# A minibinder against a Tim44/TimA family protein

The starting design is a 65-residue minibinder whose three helices and long C-terminal loop lie against a Tim44/TimA family putative adaptor protein from Brevundimonas sp., possibly a single domain of it. All structures and outcomes here come from computational prediction, so real binding may differ.

Target sequence: LDAVTLASIAGLRARDPNFDPTRFLEGARQAHETIVRAYASGDRETLKPLLTPHVMASFEGGIAAREARGESEEVEFLHPARADLEMATAEENRAVAKVRFLAELRNRVKASDPSTEEQVEERRVAEVWTFERTLGASDPNWLLARTEPAAA

Starting binder: MSLKEELFKFYVEYFGFTEEEAKKAVDSRGDDEELLEWLYELYKEVYENGELPVYRNPEFFKPRR

Structure prediction before any mutation:
Amino acid sequence: LDAVTLASIAGLRARDPNFDPTRFLEGARQAHETIVRAYASGDRETLKPLLTPHVMASFEGGIAAREARGESEEVEFLHPARADLEMATAEENRAVAKVRFLAELRNRVKASDPSTEEQVEERRVAEVWTFERTLGASDPNWLLARTEPAAA
Amino acid sequence: MSLKEELFKFYVEYFGFTEEEAKKAVDSRGDDEELLEWLYELYKEVYENGELPVYRNPEFFKPRR
């Protein structure tokens, strides 16, 4: 980690002494895989506790569009995604952490029309995900608050 | 106005669905009243906060080739 990132982590740890970057990143990687799979399968119950309302609404739009087309999707990680901590800081009453993910995915999309062949695509996906947690709250869980494309 | 009619309006006005797509999306929820209420309250909250729910997940969902 560079010096700017290390300084911001120190500021976060002053407000949240239990924050451990290594443990956080493993949890973030697991959450990323869970969220990507749940989005593909339309699993709202898995998504609800992991997303802020804004992100949930955006993801629900994508799920609804796929369902309107009668499509189903399966996703496979070709290997565990790479996760790099880009930022971790405390802002007012929130902890904020940005994680860059690089994933290599195989997507399988099948339409409801039985004559349509299954579509399979492998993609390299790079995104920065912003996680937030309320400091001082009894709930220790981080929520995905923003996604944005990243340069691959 | 019913929950389904409210959701239909959200899909057309804020998600950019055609009316046919919006109807299919609403119909796919069936009669699951708990889900319909949850969706309505979610979209209403985001809308009232001045945020527009946007369809933003191009990396996980692409048009068919």

The binder's helices mainly cover the target's helical stretch from Pro53 to Ala68, where alanines and a glycine leave room for close packing. The binder's Arg29 forms salt bridges with target Glu60 and Glu67, while its loop reaches the strands carrying Arg123, Glu127 and Trp129. Each candidate mutates the template, the best design so far, and is compared with it.

## E59M

E59M ranks better and becomes the template. In the binder's loop, Glu59 makes a salt bridge and a backbone hydrogen bond with target Arg123 and touches Val125 and Glu127. Methionine finds no lasting partner, the pose shifts, and binder Tyr55 leaves target Gly61 and Gly62. Removing an acid from beside Glu127 may help, but the contacts alone do not explain the gain.

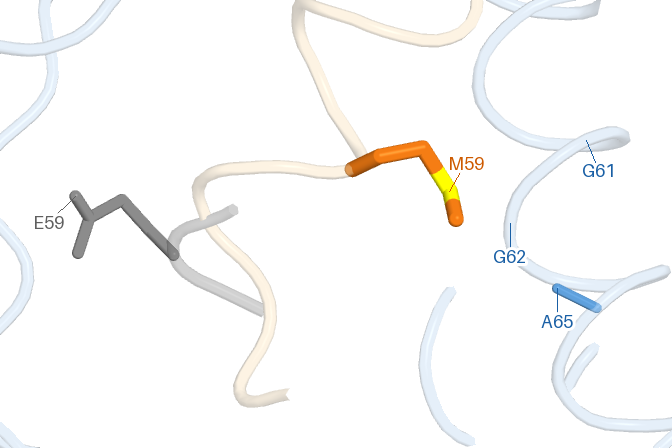
E59M with the old binder overlaid on the new pose, showing the old side chain in gray, the new in orange, and target Gly61, Gly62 and Ala65 in blue. The close-ups each come from a single predicted structure, whose polar contacts are dashed; the text counts only contacts that most of the models share.

## L42Y

With L42Y the design ranks far worse. Leu42, on the binder's third helix, nestles against target Pro53, Met56 and Ala57. The tyrosine variant cannot be placed reliably, suggesting that this spot is too tight for a phenol ring.

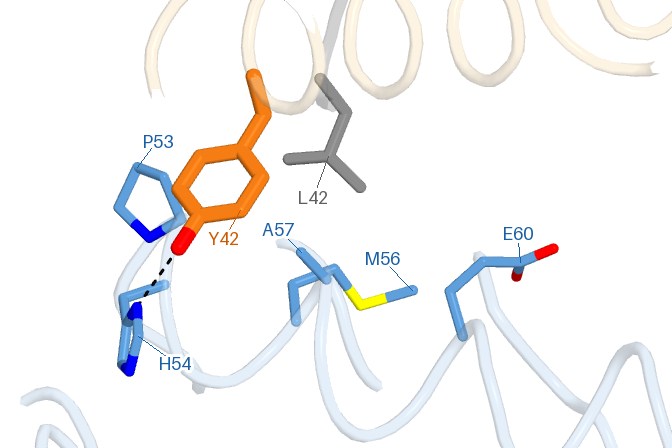
L42Y beside target Pro53, Met56 and Ala57.

## L42Y + E51D

L42Y + E51D also ranks far worse, again with an uncertain binding mode. The second mutation shortens the binder's loop residue Glu51, which rests against target His54. L42Y does comparable damage alone, so we learn only that aspartate fails to rescue it.

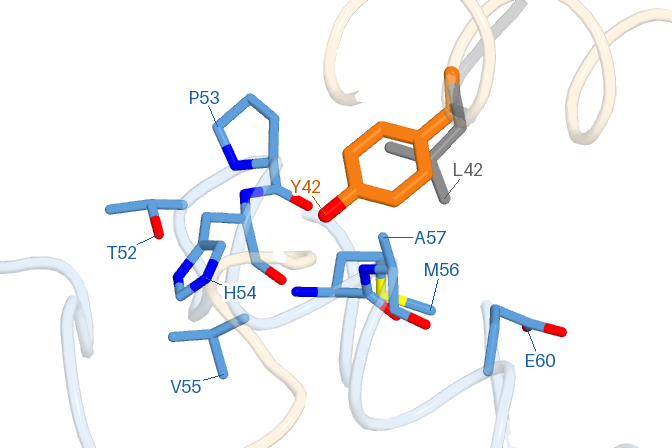
L42Y overlaid on the earlier pose, near target Pro53, His54, Met56 and Ala57.

## W38Y

W38Y improves the ranking and is carried forward. Trp38, on the third helix, spans target Lys48, Met56 and Glu60, whereas tyrosine keeps only Lys48. Meanwhile binder Phe61 gains contact with target Tyr39. The smaller ring, with its polar tip, may suit this charged neighborhood and let the binder settle more comfortably.

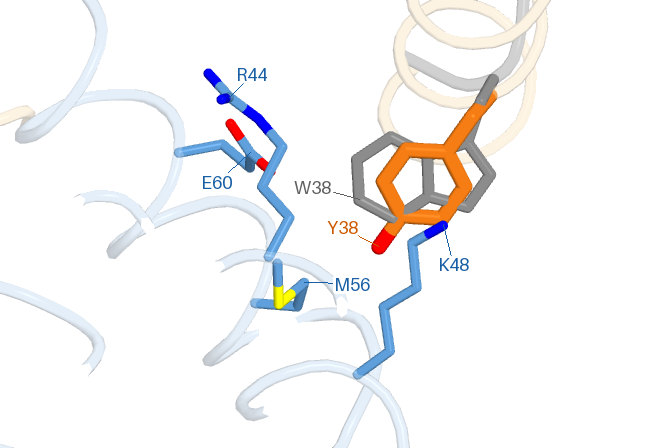
W38Y among target Arg44, Lys48, Met56 and Glu60.

## A25I + R29S

The pair A25I + R29S ranks far worse and leaves the pose in doubt. Both residues lie on the binder's second helix and touch target Ala64. Arg29 also pairs with Glu60 and Glu67, though it sits near the like-charged Arg44. Isoleucine could crowd Ala64, and serine gives up the salt bridges, but their effects cannot be separated.

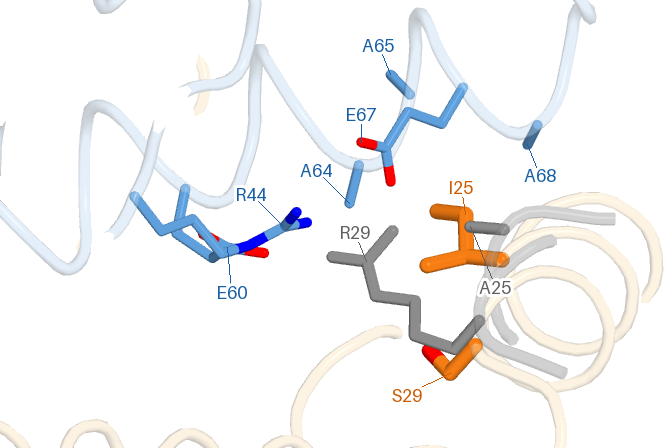
A25I + R29S near target Arg44, Glu60, Ala64 and Glu67.

## R56D

R56D ranks far below the template. The binder's loop residue Arg56 lies against target Gly61 and shares a backbone hydrogen bond with Gly62. Aspartate holds neither contact, and binder Arg29 and Val54 lose packing too. A short acid plausibly sits poorly beside this glutamate-bearing helix.

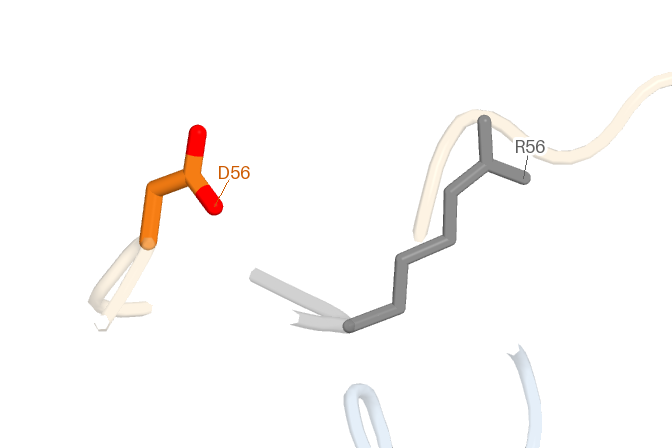
R56D with the old binder overlaid on the new pose, with no target residue near enough to draw.

## F17Y + Y55G

Together, F17Y + Y55G rank far worse, and no dependable pose emerges. Binder Phe17 covers target Ala64 and Ala65, while the backbone of Tyr55 hydrogen-bonds to target Ser58. A hydroxyl added over the alanines could be responsible, as could a glycine that loosens the loop.

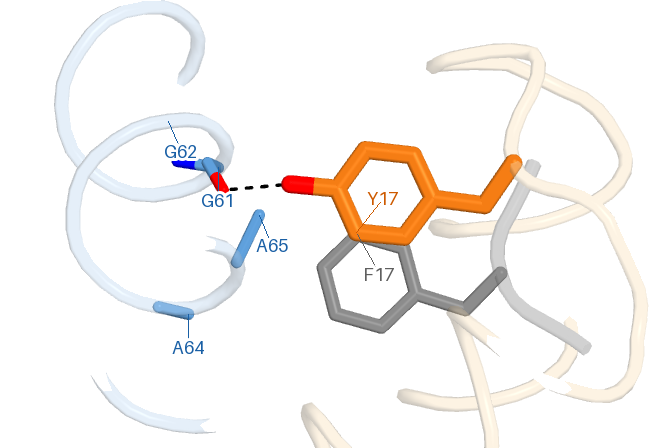
F17Y beside target Gly61, Gly62, Ala64 and Ala65.

## K24I

For K24I, the ranking is worse. On the second helix, isoleucine touches target Ala68 just as lysine does, and binder Glu21 joins in. However, binder Ala25 and Arg29 come away from target Ala64, and Val54 from Ala57. The branched side chain may nudge the helix out of position.

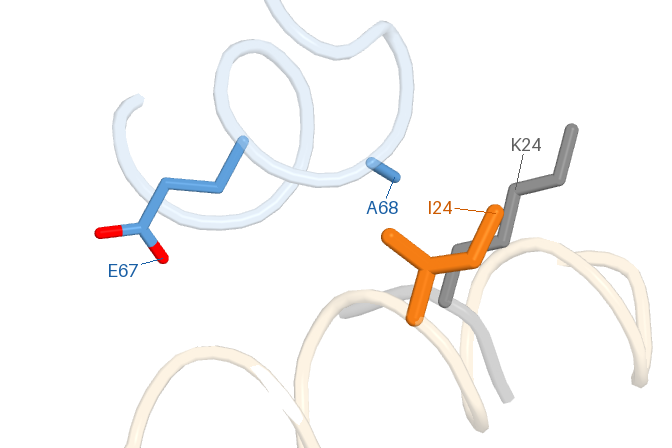
K24I next to target Glu67 and Ala68.

## K62E

K62E ranks far worse. The binder's loop residue Lys62 only grazes target Arg123, and glutamate does the same, forming no salt bridge despite its complementary charge. The pose moves, costing contacts with target His54, Ala57 and Ala64. The local contacts do not account for so large a drop.

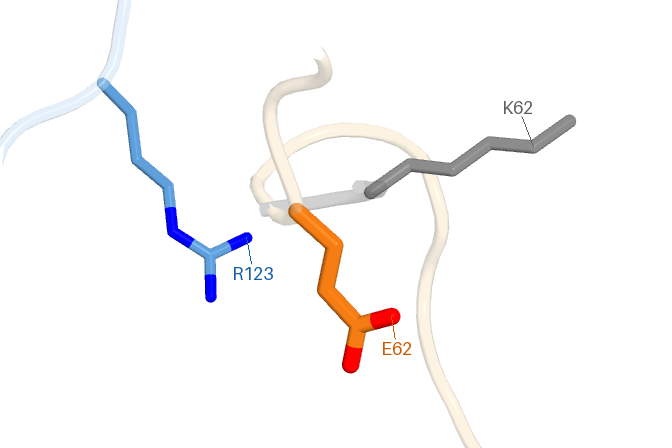
K62E near target Arg123.

## Y11W

Y11W lands far below the template, with no trustworthy placement. Tyr11, on the binder's first helix, rests on target Ala64. Phe17 and Ala25 of the binder converge on the same residue, so there may be little room for an indole.

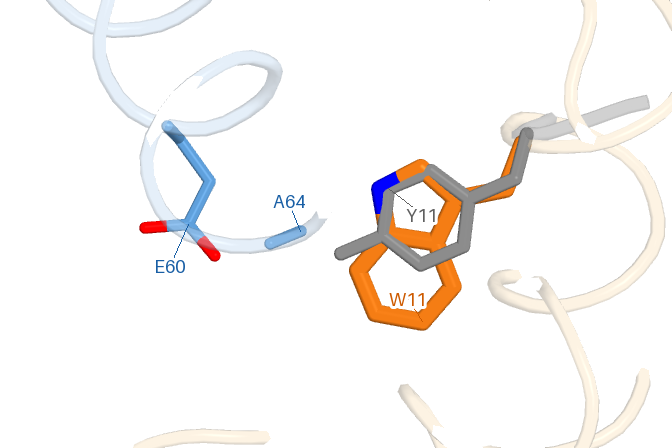
Y11W beside target Glu60 and Ala64.

## S28E

The S28E candidate ranks far worse. Ser28, on the second helix, hydrogen-bonds to target Glu67. Glutamate would put one negative charge against another, a likely reason why the pose becomes uncertain.

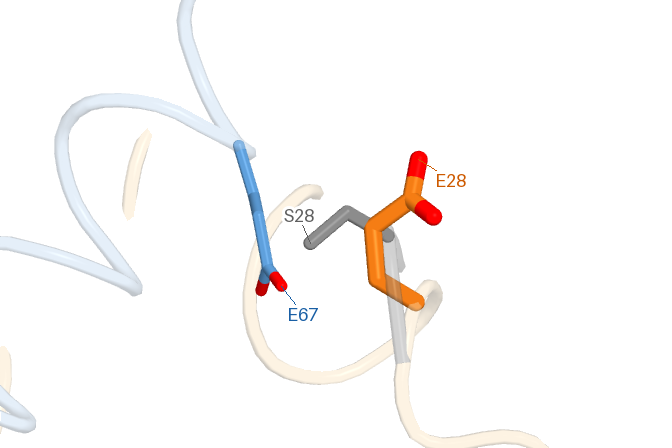
S28E next to target Glu67.

## E21L + P58W

E21L + P58W ranks about level with the template and is not retained. On the second helix, leucine firms up the marginal contact of Glu21 with target Ala68. In the loop, tryptophan trades the contacts of Pro58 with target Tyr39 and Phe59 for Thr147 and Pro149. Other loop packing appears, but binder Glu51 releases target His54 and Ala25 leaves Ala64, so gains and losses seem to cancel.

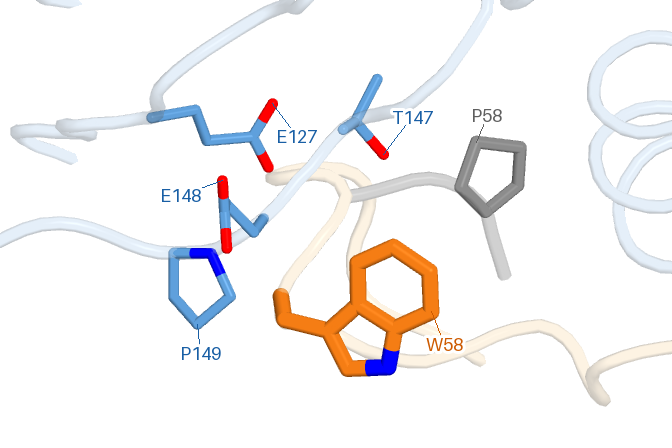
P58W with the old binder overlaid on the new pose, near target Glu127, Thr147, Glu148 and Pro149.

## V54F

V54F ranks better and gives the next template. The binder's Val54 sits in the loop against target Ala57 and Ser58, while phenylalanine merely brushes Ser58. The contacts offer no explanation, although a larger nonpolar group might help organize the loop.

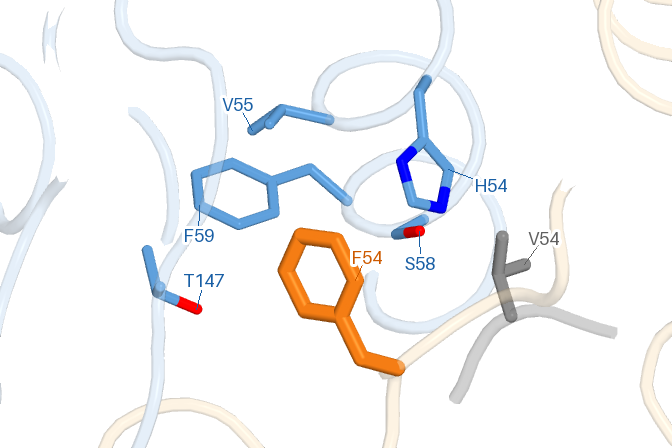
V54F with the old binder overlaid on the new pose, near target His54, Ser58 and Phe59.

## Y11E + R65N

With Y11E + R65N, the ranking is far worse. Glu11 loses the tyrosine's contact with target Ala64, while the binder's last residue stays free as either arginine or asparagine. Despite some new contacts, binder Phe15, Phe17 and Ala25 lose their respective holds on target Gly61, Ala65 and Ala64. This points toward Y11E disturbing the aromatic cluster, though it is not tested alone.

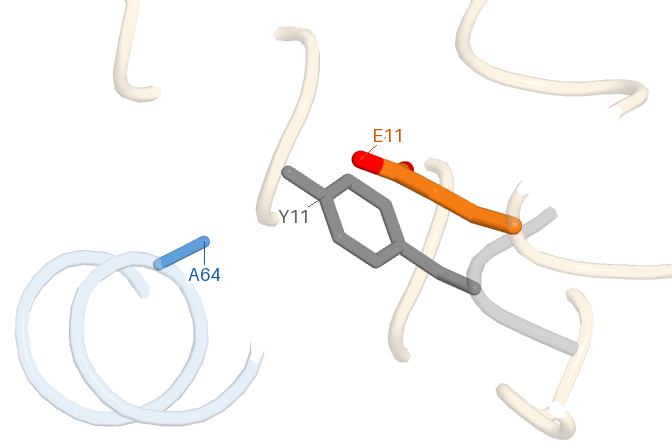
Y11E near target Ala64.

## F54D

F54D ranks worse. Aspartate replaces the ring's light touch on target Ser58 with a backbone hydrogen bond, and neighboring loop residues gain packing, but binder Arg29 leaves target Ala64. Considered alongside valine and phenylalanine, this suggests that nonpolar bulk matters more here than the extra hydrogen bond.

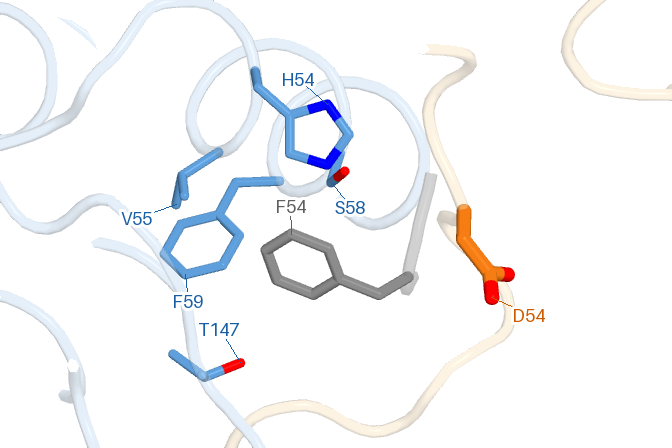
F54D near target His54, Ser58 and Phe59.

## Y38W

Reverting with Y38W makes the design rank worse. Tryptophan again reaches target Met56 and Glu60 as well as Lys48, and binder Tyr55 gains His54, but Ala25 loses Ala64. Tyrosine thus comes out ahead in two backgrounds, perhaps because the indole holds the helices slightly out of place.

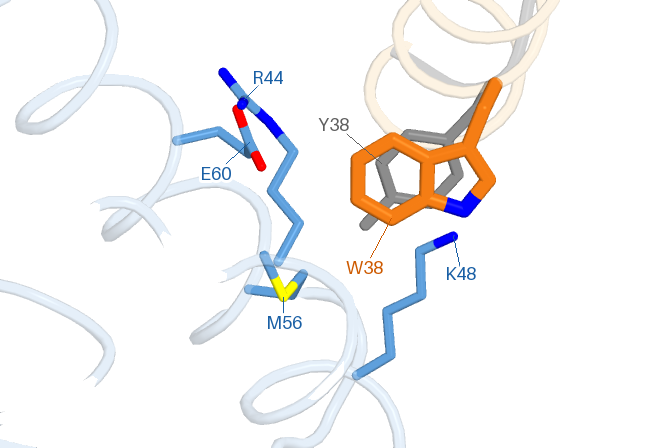
Y38W among target Arg44, Lys48, Met56 and Glu60.

## Y43M

Y43M ranks worse than the template. On the third helix, methionine keeps both of the tyrosine's partners, target Ala57 and Glu60. Around it, binder Tyr11 and Phe15 engage Glu60 and Tyr38 reaches Met56, while Arg29 loses Ala64. A rigid ring may brace this region better than a flexible chain.

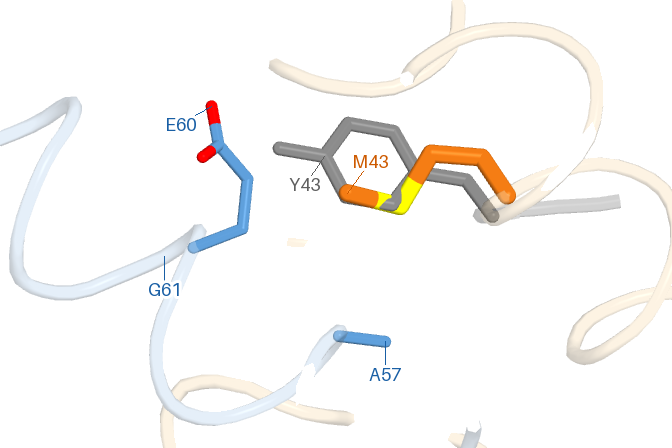
Y43M beside target Ala57, Glu60 and Gly61.

## R29Y + F60Y

R29Y + F60Y ranks better, and both mutations are kept. Tyr29 only skims target Arg44 and Ala64, giving up the Glu67 salt bridge but removing a positive charge near Arg44. In the loop, Tyr60 leaves the phenylalanine's site among target Val36, Tyr39, Phe59 and Trp129 to lie against Glu127 and Pro149, with a backbone hydrogen bond to Glu127. Binder Phe54 and Pro58 also gain packing. Either mutation, or both, could account for the improvement.

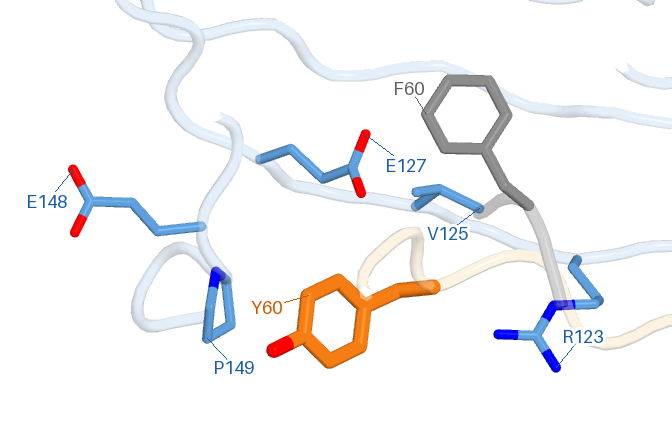
F60Y with the old binder overlaid on the new pose, near target Arg123, Val125, Glu127 and Pro149.

## What the target wants from a binder

The best design carries R29Y + W38Y + V54F + E59M + F60Y. It ranks far better than the start, and its interface is confidently predicted.

Final binder: MSLKEELFKFYVEYFGFTEEEAKKAVDSYGDDEELLEYLYELYKEVYENGELPFYRNPMYFKPRR

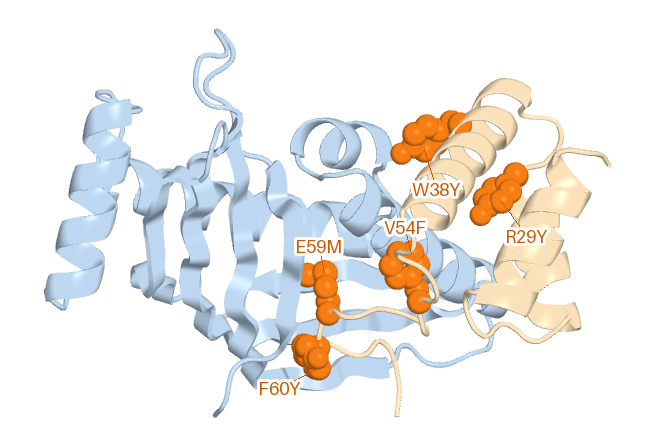
The final complex, with the target pale blue, the binder pale orange and the mutated side chains as orange spheres.

The predictions favor a snug, largely nonpolar cover over the target's helical face. The binder's Tyr11, Phe15, Phe17 and Ala25 enclose target Gly61, Ala64 and Ala65, and lost contact with Ala64 recurs in candidates that rank worse, though it is not decisive alone. On the binder's third helix, the preferred side chains are a compact leucine at 42 against target Pro53, Met56 and Ala57, tyrosine at 43 over Ala57 and Glu60, and tyrosine at 38 beside Lys48.

In the loop, the predictions favor an aromatic residue at 54 and an uncharged methionine at 59. In the final model, Met59 meets target Phe59 and Trp129, Tyr60 lies along Glu127, and Phe61 sits among Val36, Tyr39, Leu105 and Val125. The starting salt bridges from binder positions 29 and 59 appear dispensable.

The predictions argue against larger rings at binder positions 11, 38 and 42, isoleucine at 24, and acids at 28, 54, 56 and 62. Extra contacts alone do not ensure a better ranking, and the fit of the whole binder seems to count for more.